Point mutations in a minibinder against an HxlR family regulator

The target is an HxlR family transcriptional regulator from Actinoalloteichus, possibly just one domain of it.

Target sequence: MNEADELFLSRWYAVRSLLGDKWVPAVLMAVSAGPLRRVEILSTIRSYSLSVEWSNRLDVLHDSILTKVLKKLTDEGLLTRSQKSEVFPPHVSYGLTPAARDFVSAMSAVVDWAGRHEQVIVRARAVRDGVADVDWHGEAESQR

Starting binder sequence: SSEENKEILKKLKKIAEAMPRASKEELKEIKKELESLLEQVESAGDKSAEAKAVIIRIKFLLFMVDNKLAQ

Structure prediction before any mutation:
């Protein structure tokens, strides 16, 4: 039995699942340079969405979604949550755990690959947008 | 100012586009440019959420450049 092949695939799917929420990469990216308060994370991520080419409101991060993502990442051990009770009102900040910092650093190679193969990414997106719109109309309506 | 921050964001976009193919020498030049942009924003004294977000984005790119240079 080739357990090494199954382990590689299992870990690949684990990573995909970890990044399943579309806002997870944005949160990890925002706090990579140091701990941030919730409002700083929100405004930073919205600055990504408000770039000239991404002023489309369909991808705007809402406050309730950020709450859910921060809790999820903290519970999973990817963020630390610290509260300084001597400051009033108490403020909470979120930072990367060592494992999450290592993960963001490792992901740079994959992001570089995407940048070097932009033509592949553009083509793949065009195919998925066309196929996804046609193939999912019946199933997607029950979910959306 | 908001206009100054938008110009800095345009420069950050060009830097991010160049990073995947950048040589170590080019990464050192990118680092110098990022450090200059950070000084520019910090010296302006702008405490707005917009300016803070720009600072955070510059610092993220510095983190990535340093990781690449350490390899």
């Amino acid at each position: 039995m080739n357990e090494a092949d199954e382990l590689f695939l299992s870990r690949w799917y684990a990573v995909r699942s970890l990044l399943g929420d579309k806002w997870v990469p944005a949160v990890l990216m925002a706090v990579s340079a140091g701990p941030l308060r919730r409002v700083e994370i929100l405004s930073t991520i919205r600055s990504y969405s408000l770039s000239v080419e991404w002023s489309n409101r369909l991808d705007v991060l809402h406050d309730s979604i950020l709450t859910k993502v921060l809790k999820k990442l903290t519970d999973e051990g990817l963020l630390t949550r610290s509260q300084k009770s001597e400051v009033f009102p108490p403020h909470v900040s979120y930072g990367l755990t060592p494992a999450a910092r290592d993960f963001v650093s490792a992901m740079s190679a994959v992001v570089d690959w995407a940048g070097r193969h932009e033509q592949v990414i553009v083509r793949a997106r065009a195919v998925r947008d066309g196929v996804a719109d046609v193939d999912w109309h019946g199933e997607a309506e029950s979910q959306r | 100012s908001s206009e100054e921050n938008k110009e800095i964001l345009k420069k950050l976009k060009k830097i991010a586009e160049a990073m995947p193919r950048a040589s170590k020498e080019e990464l050192k030049e990118i680092k110098k440019e990022l450090e200059s942009l950070l000084e520019q924003v910090e010296s302006a004294g702008d405490k707005s959420a917009e300016a803070k977000a720009v600072i955070i984005r510059i610092k993220f790119l510095l983190f990535m450049v340093d990781n690449k240079l350490a390899q």

All structures and effects here come from a structure prediction model, and real binding may differ.

1. The first mutant, I56V+K59Y, changed two residues on the binder's third helix. I56 had rested against L36 and T44 of the target, and K59 against its A33. Predicted affinity was lower than for the starting parent sequence. The model could not place this mutant reliably, so there were no new contacts to interpret. Either the shorter valine or the bulky tyrosine could have been responsible, and neither was kept.

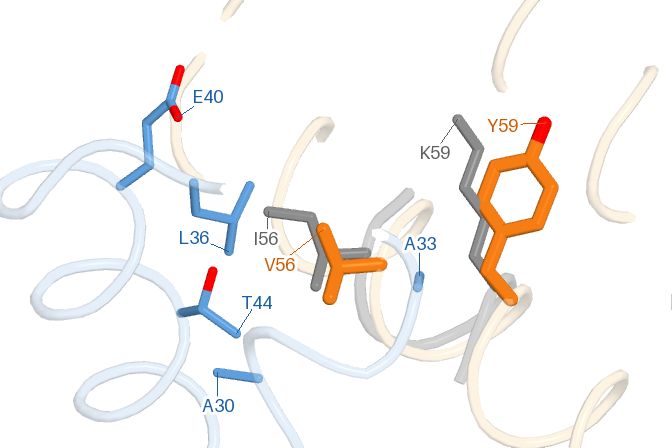
I56V+K59Y near target A33, L36 and T44, with old side chains in gray, new ones in orange and target residues in blue. Dashes in these pictures mark polar contacts in a single prediction; the text goes by what most predictions agree on, which may be fewer bonds.

2. R21W replaced an arginine on the first helix that lay against target R116 and hydrogen bonded to its backbone. Predicted affinity was about the same, so the parent sequence stayed. Tryptophan still leaned on R116 but lost the hydrogen bond, which suggests that the bond was dispensable or that the broad ring made up for it.

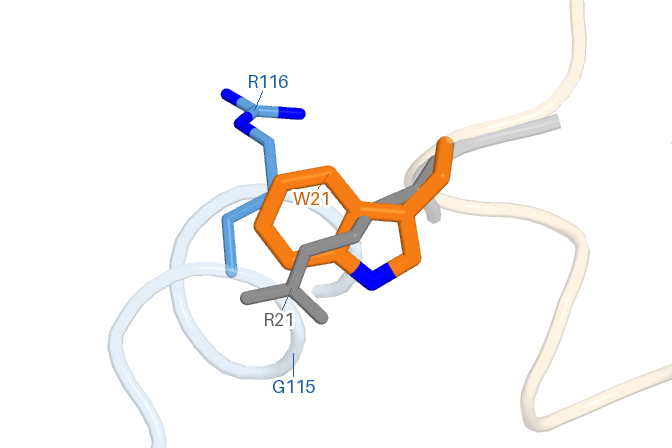
R21W beside target G115 and R116.

3. A53H was at a third-helix position where alanine only grazed target S43, T44 and S47. By the model, the mutant was about as likely to bind as the parent sequence, and it was set aside. Histidine reached all three residues and hydrogen bonded to both the side chain and backbone of S43. Polar groups give up bonds to water when they pair, which may explain why the extra contacts brought no gain.

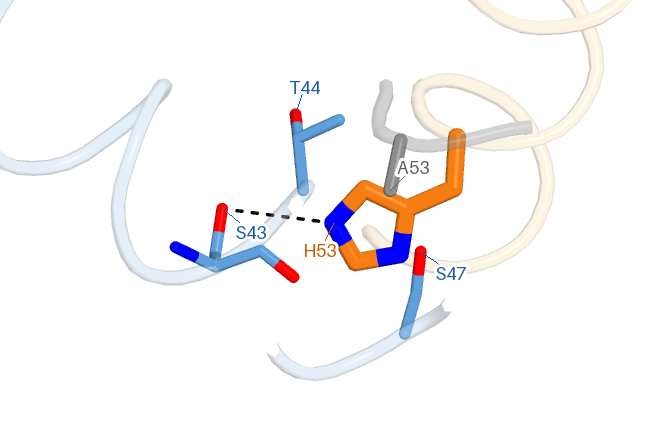
A53H with target S43, T44 and S47.

4. F60I changed a phenylalanine on the third helix that sat against target M29 and S32. Predicted affinity was higher, and this mutant became the parent sequence. Isoleucine contacted target M29 and A30, while binder M64 moved from target S108 to M29 and binder K59 lost touch with target A33. A compact, branched hydrophobic side chain probably suited this largely nonpolar patch better than a flat ring.

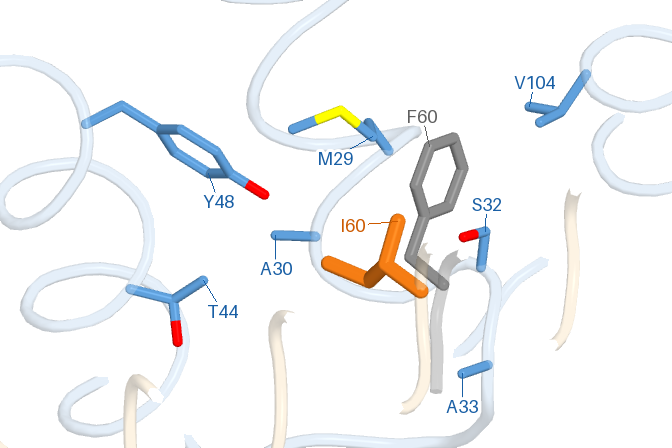
F60I among target M29, A30, S32 and A33.

5. In the parent sequence, R57 on the third helix hydrogen bonded to the side chain and backbone of target S47 and lay along S47 and Y48. With R57W, binding became far less likely by the model, and no dependable complex emerged. A rigid indole presumably could not reproduce the reach and multiple hydrogen bond donors of arginine. R57 stayed.

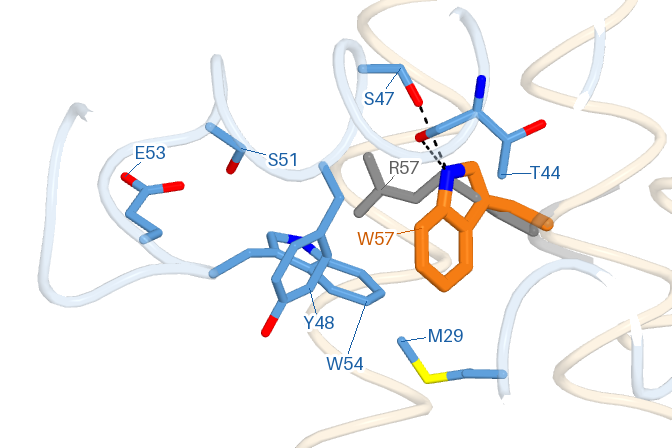
R57W near target T44, S47 and Y48.

6. R57Q+K68Y replaced that same arginine, with its contacts to target S47 and Y48, along with a lysine that formed a salt bridge to target D112. Predicted affinity fell sharply, and the pair was dropped. Again the binder's position was uncertain. Losing R57 may have been enough, as it was in the previous mutant, but the removal of the salt bridge could also have contributed.

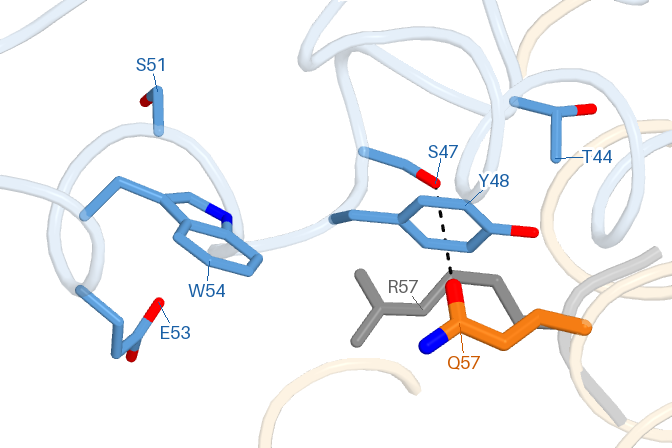
The R57Q mutation of this pair, near target S47 and Y48.

7. A53Q returned to the alanine that skimmed target S43, T44 and S47. Predicted affinity hardly moved, so alanine remained. Glutamine hydrogen bonded to S43 and T44, and binder K59 regained target A33. However, binder P20 and R21 lost packing against target G115 and R116, and binder R57 lost its bond to the S47 backbone. The gains and losses may simply have cancelled.

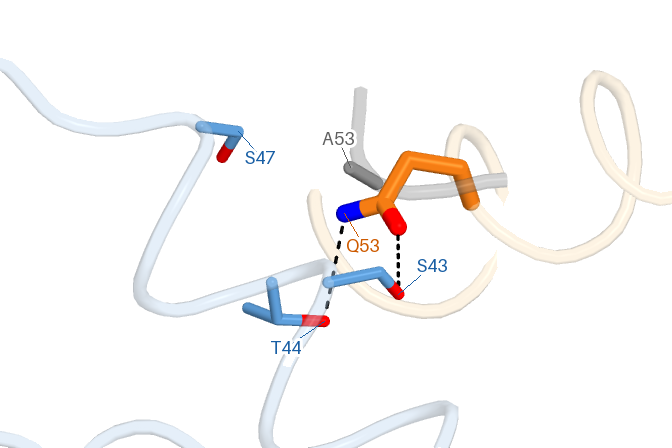
A53Q with target S43, T44 and S47.

8. A53V put a small branched side chain in place of the same lightly touching alanine. The model made this mutant far more likely to bind, and it took over as the parent sequence. Valine nestled against target S43 and T44, and binder K59 and I60 both picked up target A33. It seems to have filled a small gap without the cost of burying polar groups, perhaps seating the helix better. Even beside serine and threonine, nonpolar contact did more than the hydrogen bonds of histidine or glutamine.

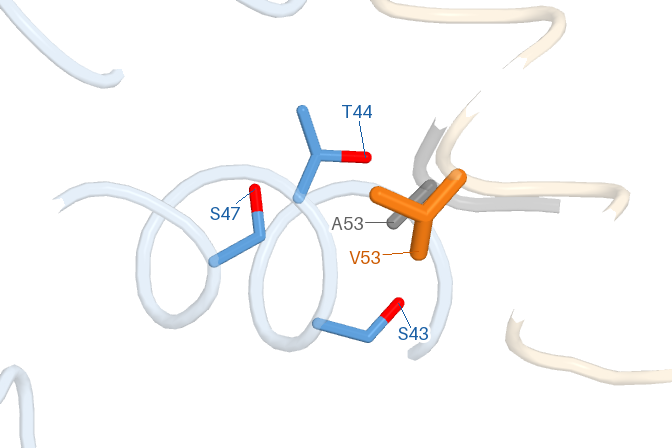
A53V with target S43, T44 and S47.

9. K59E reversed the charge of the lysine resting on target A33. The result was a much lower predicted affinity, and lysine was retained. Glutamate scarcely reached A33, binder I60 lost that contact too, and binder F63 shifted toward A33 and away from target R101. Lysine's long hydrocarbon stem probably covered the alanine better than a shorter acidic side chain could, though charge may also have mattered.

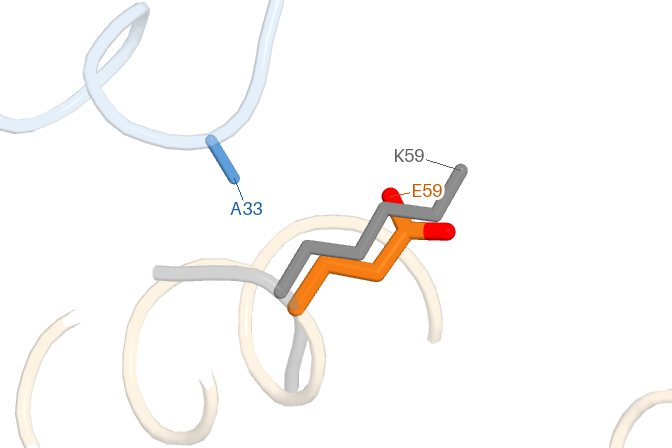
K59E next to target A33.

10. I60F restored the original phenylalanine, now with V53 present, where isoleucine had been touching target M29, A30 and A33. By the model, this mutant was much less likely to bind. The ring went back to M29 and S32, binder I56 lost target E40, and binder M64 swung from target M29 to S108. This agreed with mutant 4 and suggested that the ring changed how the neighboring residues sat. I60 was kept.

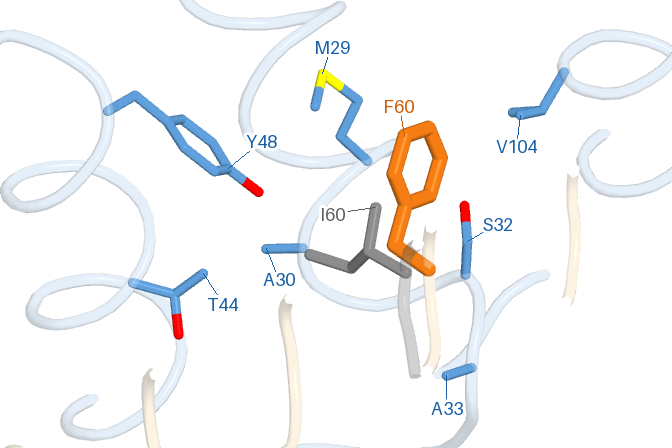
I60F among target M29, A30, S32 and A33.

11. R21Y+I60L altered the arginine lying against target R116 and the isoleucine covering target M29, A30 and A33. Predicted affinity was lower, so the parent sequence stood. Tyrosine hydrogen bonded to the backbone of target G115, and leucine kept isoleucine's partners while adding S32. Elsewhere, binder K59 lost target A33, F63 lost target R101, and Q71 lost a hydrogen bond to target S108. The pair alone could not show which mutation was responsible.

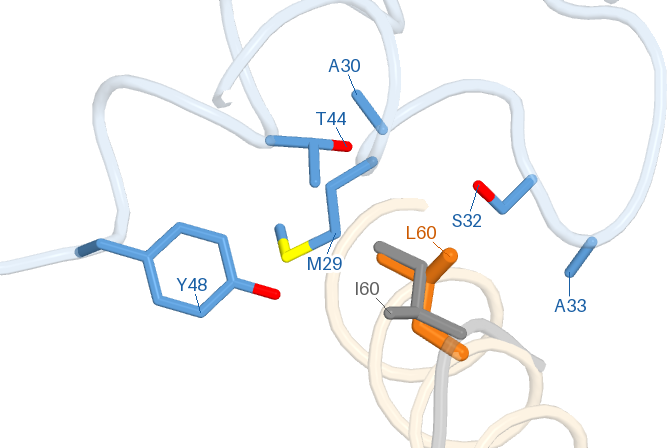
The I60L mutation of this pair, among target M29, A30, S32 and A33.

12. M19K+N67S combined mutations on the first and third helices. M19 had no consistent contact with the target, whereas N67 lay against target S105 and hydrogen bonded to S105 and S108. Predicted affinity rose, and both mutations entered the parent sequence. K19 formed a salt bridge with target D112 and a hydrogen bond to S108, while S67 kept a bond to S105. Binder P20 gained packing against target D112 and a backbone hydrogen bond to R116, and F63 reached target S105, although binder M64 and Q71 lost contacts. The new charge pair is a plausible reason, but neither mutation was tested alone.

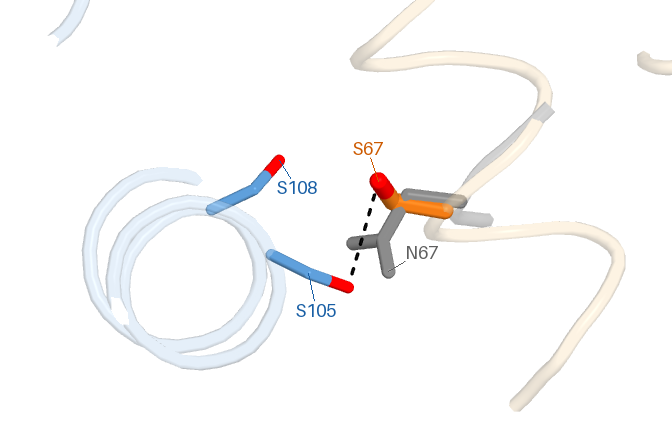
The N67S mutation of this pair, beside target S105 and S108.

13. I60L was next made by itself, again replacing the isoleucine on target M29, A30 and A33. Compared with the new parent sequence, it was far less likely to bind by the model, and was discarded. Leucine contacted A30, S32 and A33 but missed M29, and binder V53, I56 and K59 lost target T44, E40 and A33, respectively. Leucine is the same size as isoleucine but branches farther from the backbone, so shape was the likely problem.

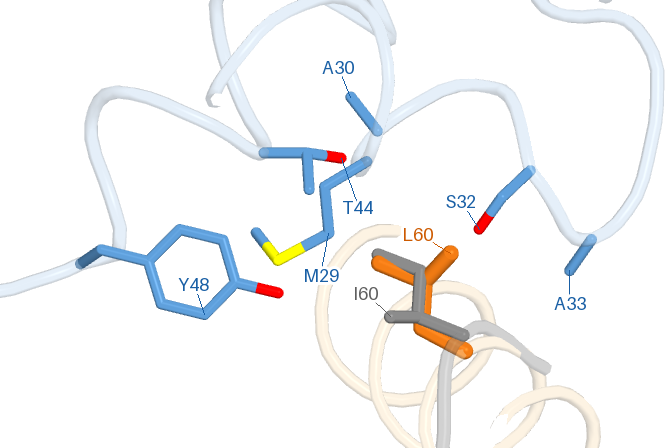
I60L among target M29, A30, S32 and A33.

14. I60D swapped the isoleucine over that methionine and alanine patch for an acid. Predicted affinity dropped steeply, and the model found no trustworthy arrangement for the complex. Burying a carboxylate against nonpolar side chains is costly, which probably explains the result. The parent sequence was unchanged.

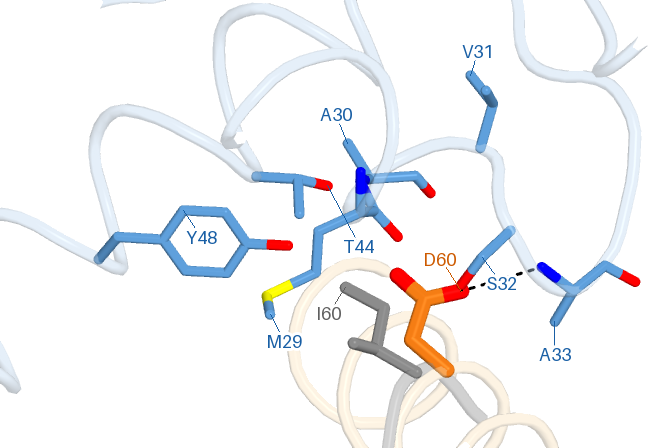
I60D near target M29, A30 and A33.

15. I56R replaced the isoleucine in contact with target L36, E40 and T44. Binding was less likely by the model, so I56 stayed. Arginine still touched L36 and E40 and added hydrogen bonds to target S43 and T44, but binder V53 lost T44, and binder K59 and I60 both lost target A33. The long side chain seems to have made its polar contacts at the expense of its neighbors' packing.

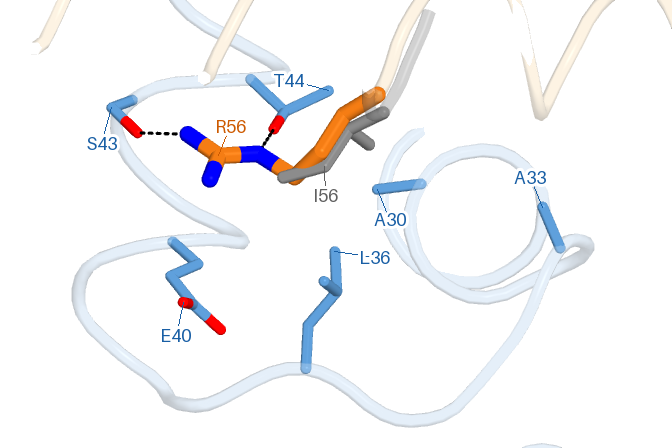
I56R with target L36, E40, S43 and T44.

16. I60T exchanged the isoleucine spanning target M29, A30 and A33 for a smaller, polar residue that also branches at the beta carbon. Predicted affinity was far lower, and the mutation was not adopted. Threonine held only M29, while binder I56, K59 and F63 lost target E40, A33 and S105, respectively. Branching alone was apparently insufficient without isoleucine's length and hydrophobic surface.

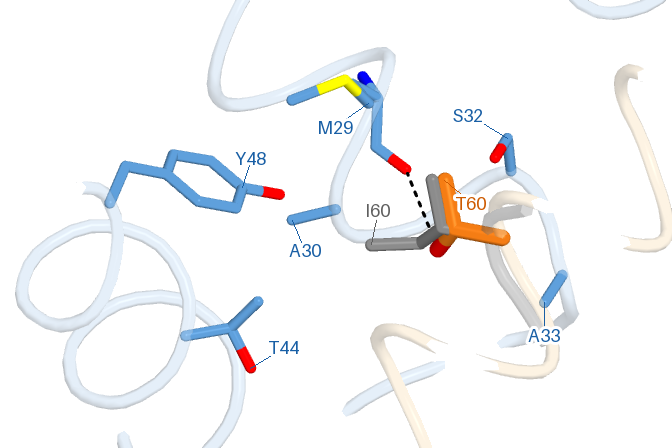
I60T among target M29, A30 and A33.

17. V53A took away the valine seated against target S43 and T44. The mutant had lower predicted affinity than the parent sequence, which kept V53. Alanine only brushed T44, and no other contacts changed, supporting the idea that valine helped by filling this space directly.

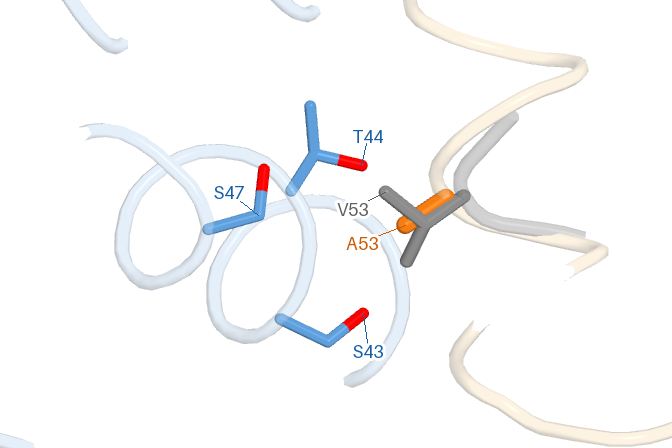
V53A with target S43, T44 and S47.

18. Q71M changed the binder's C-terminal residue, which made only glancing contact with target S105 and A109. By the model, binding was neither more nor less likely, and glutamine was left in place. Methionine was just as peripheral, so its hydrophobic side chain probably had little to bury against.

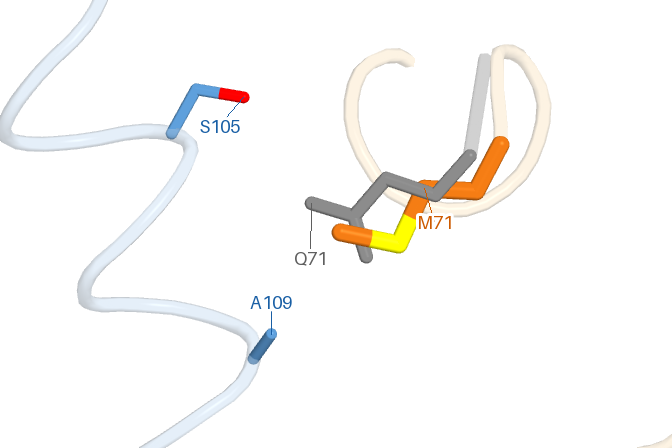
Q71M near target S105 and A109.

19. F63L replaced the third-helix ring that touched target S32, R101, V104 and S105. A large drop in predicted affinity followed, and F63 was retained. Leucine reached only S32. Binder R57 and M64 gained some packing, but K19 and P20 lost hydrogen bonds to target S108 and R116, and K59 lost target A33. The broad ring was probably needed to span two helical stretches of the target.

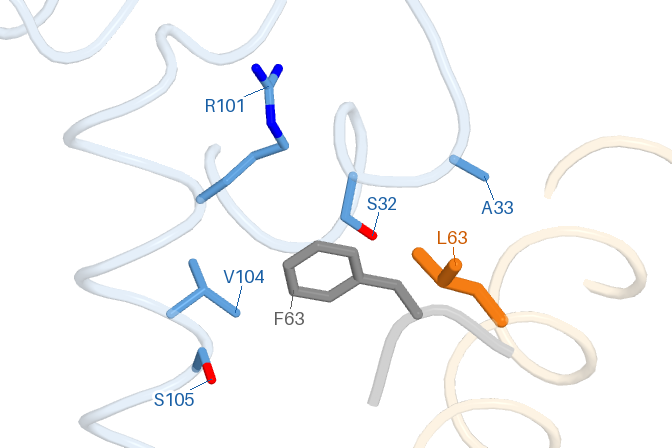
F63L with target S32, R101, V104 and S105.

The best design was mutant 12, which carried M19K+A53V+F60I+N67S relative to the start. Its predicted affinity was far higher than the starting binder's, and its interface was modelled with confidence.

Final binder sequence: SSEENKEILKKLKKIAEAKPRASKEELKEIKKELESLLEQVESAGDKSAEAKVVIIRIKILLFMVDSKLAQ

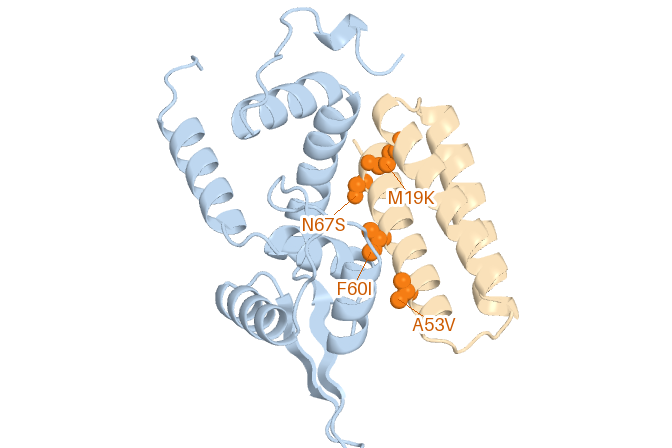
The whole final complex, with the target in pale blue, the binder in pale orange and the side chains that differ from the start as orange spheres.

Against this target, the predictions favored a closely fitted, mostly hydrophobic face on the binder's third helix. That meant valine at 53 against target S43 and T44, isoleucine at 56 against target L36, E40 and T44, isoleucine at 60 over target M29, A30 and A33, and phenylalanine at 63 between target S32 and the R101 to S105 stretch. Position 60 was especially selective, with phenylalanine, leucine, threonine and aspartate all faring worse.

Around that core, the predictions favored arginine at binder position 57 for target S47 and Y48, and lysine at 59 over target A33. Binder K19 and K68 paired with target D112, S67 bonded to target S105, and P20 sat against target D112 and G115, though none was tested alone. Binder positions 21 and 71 each tolerated a hydrophobic replacement without benefit. The changes to avoid, by the model, were an acid at 59 or 60, a smaller side chain at 53 or 63, the loss of R57, and a long polar residue at 56 that adds hydrogen bonds while loosening the packing around it.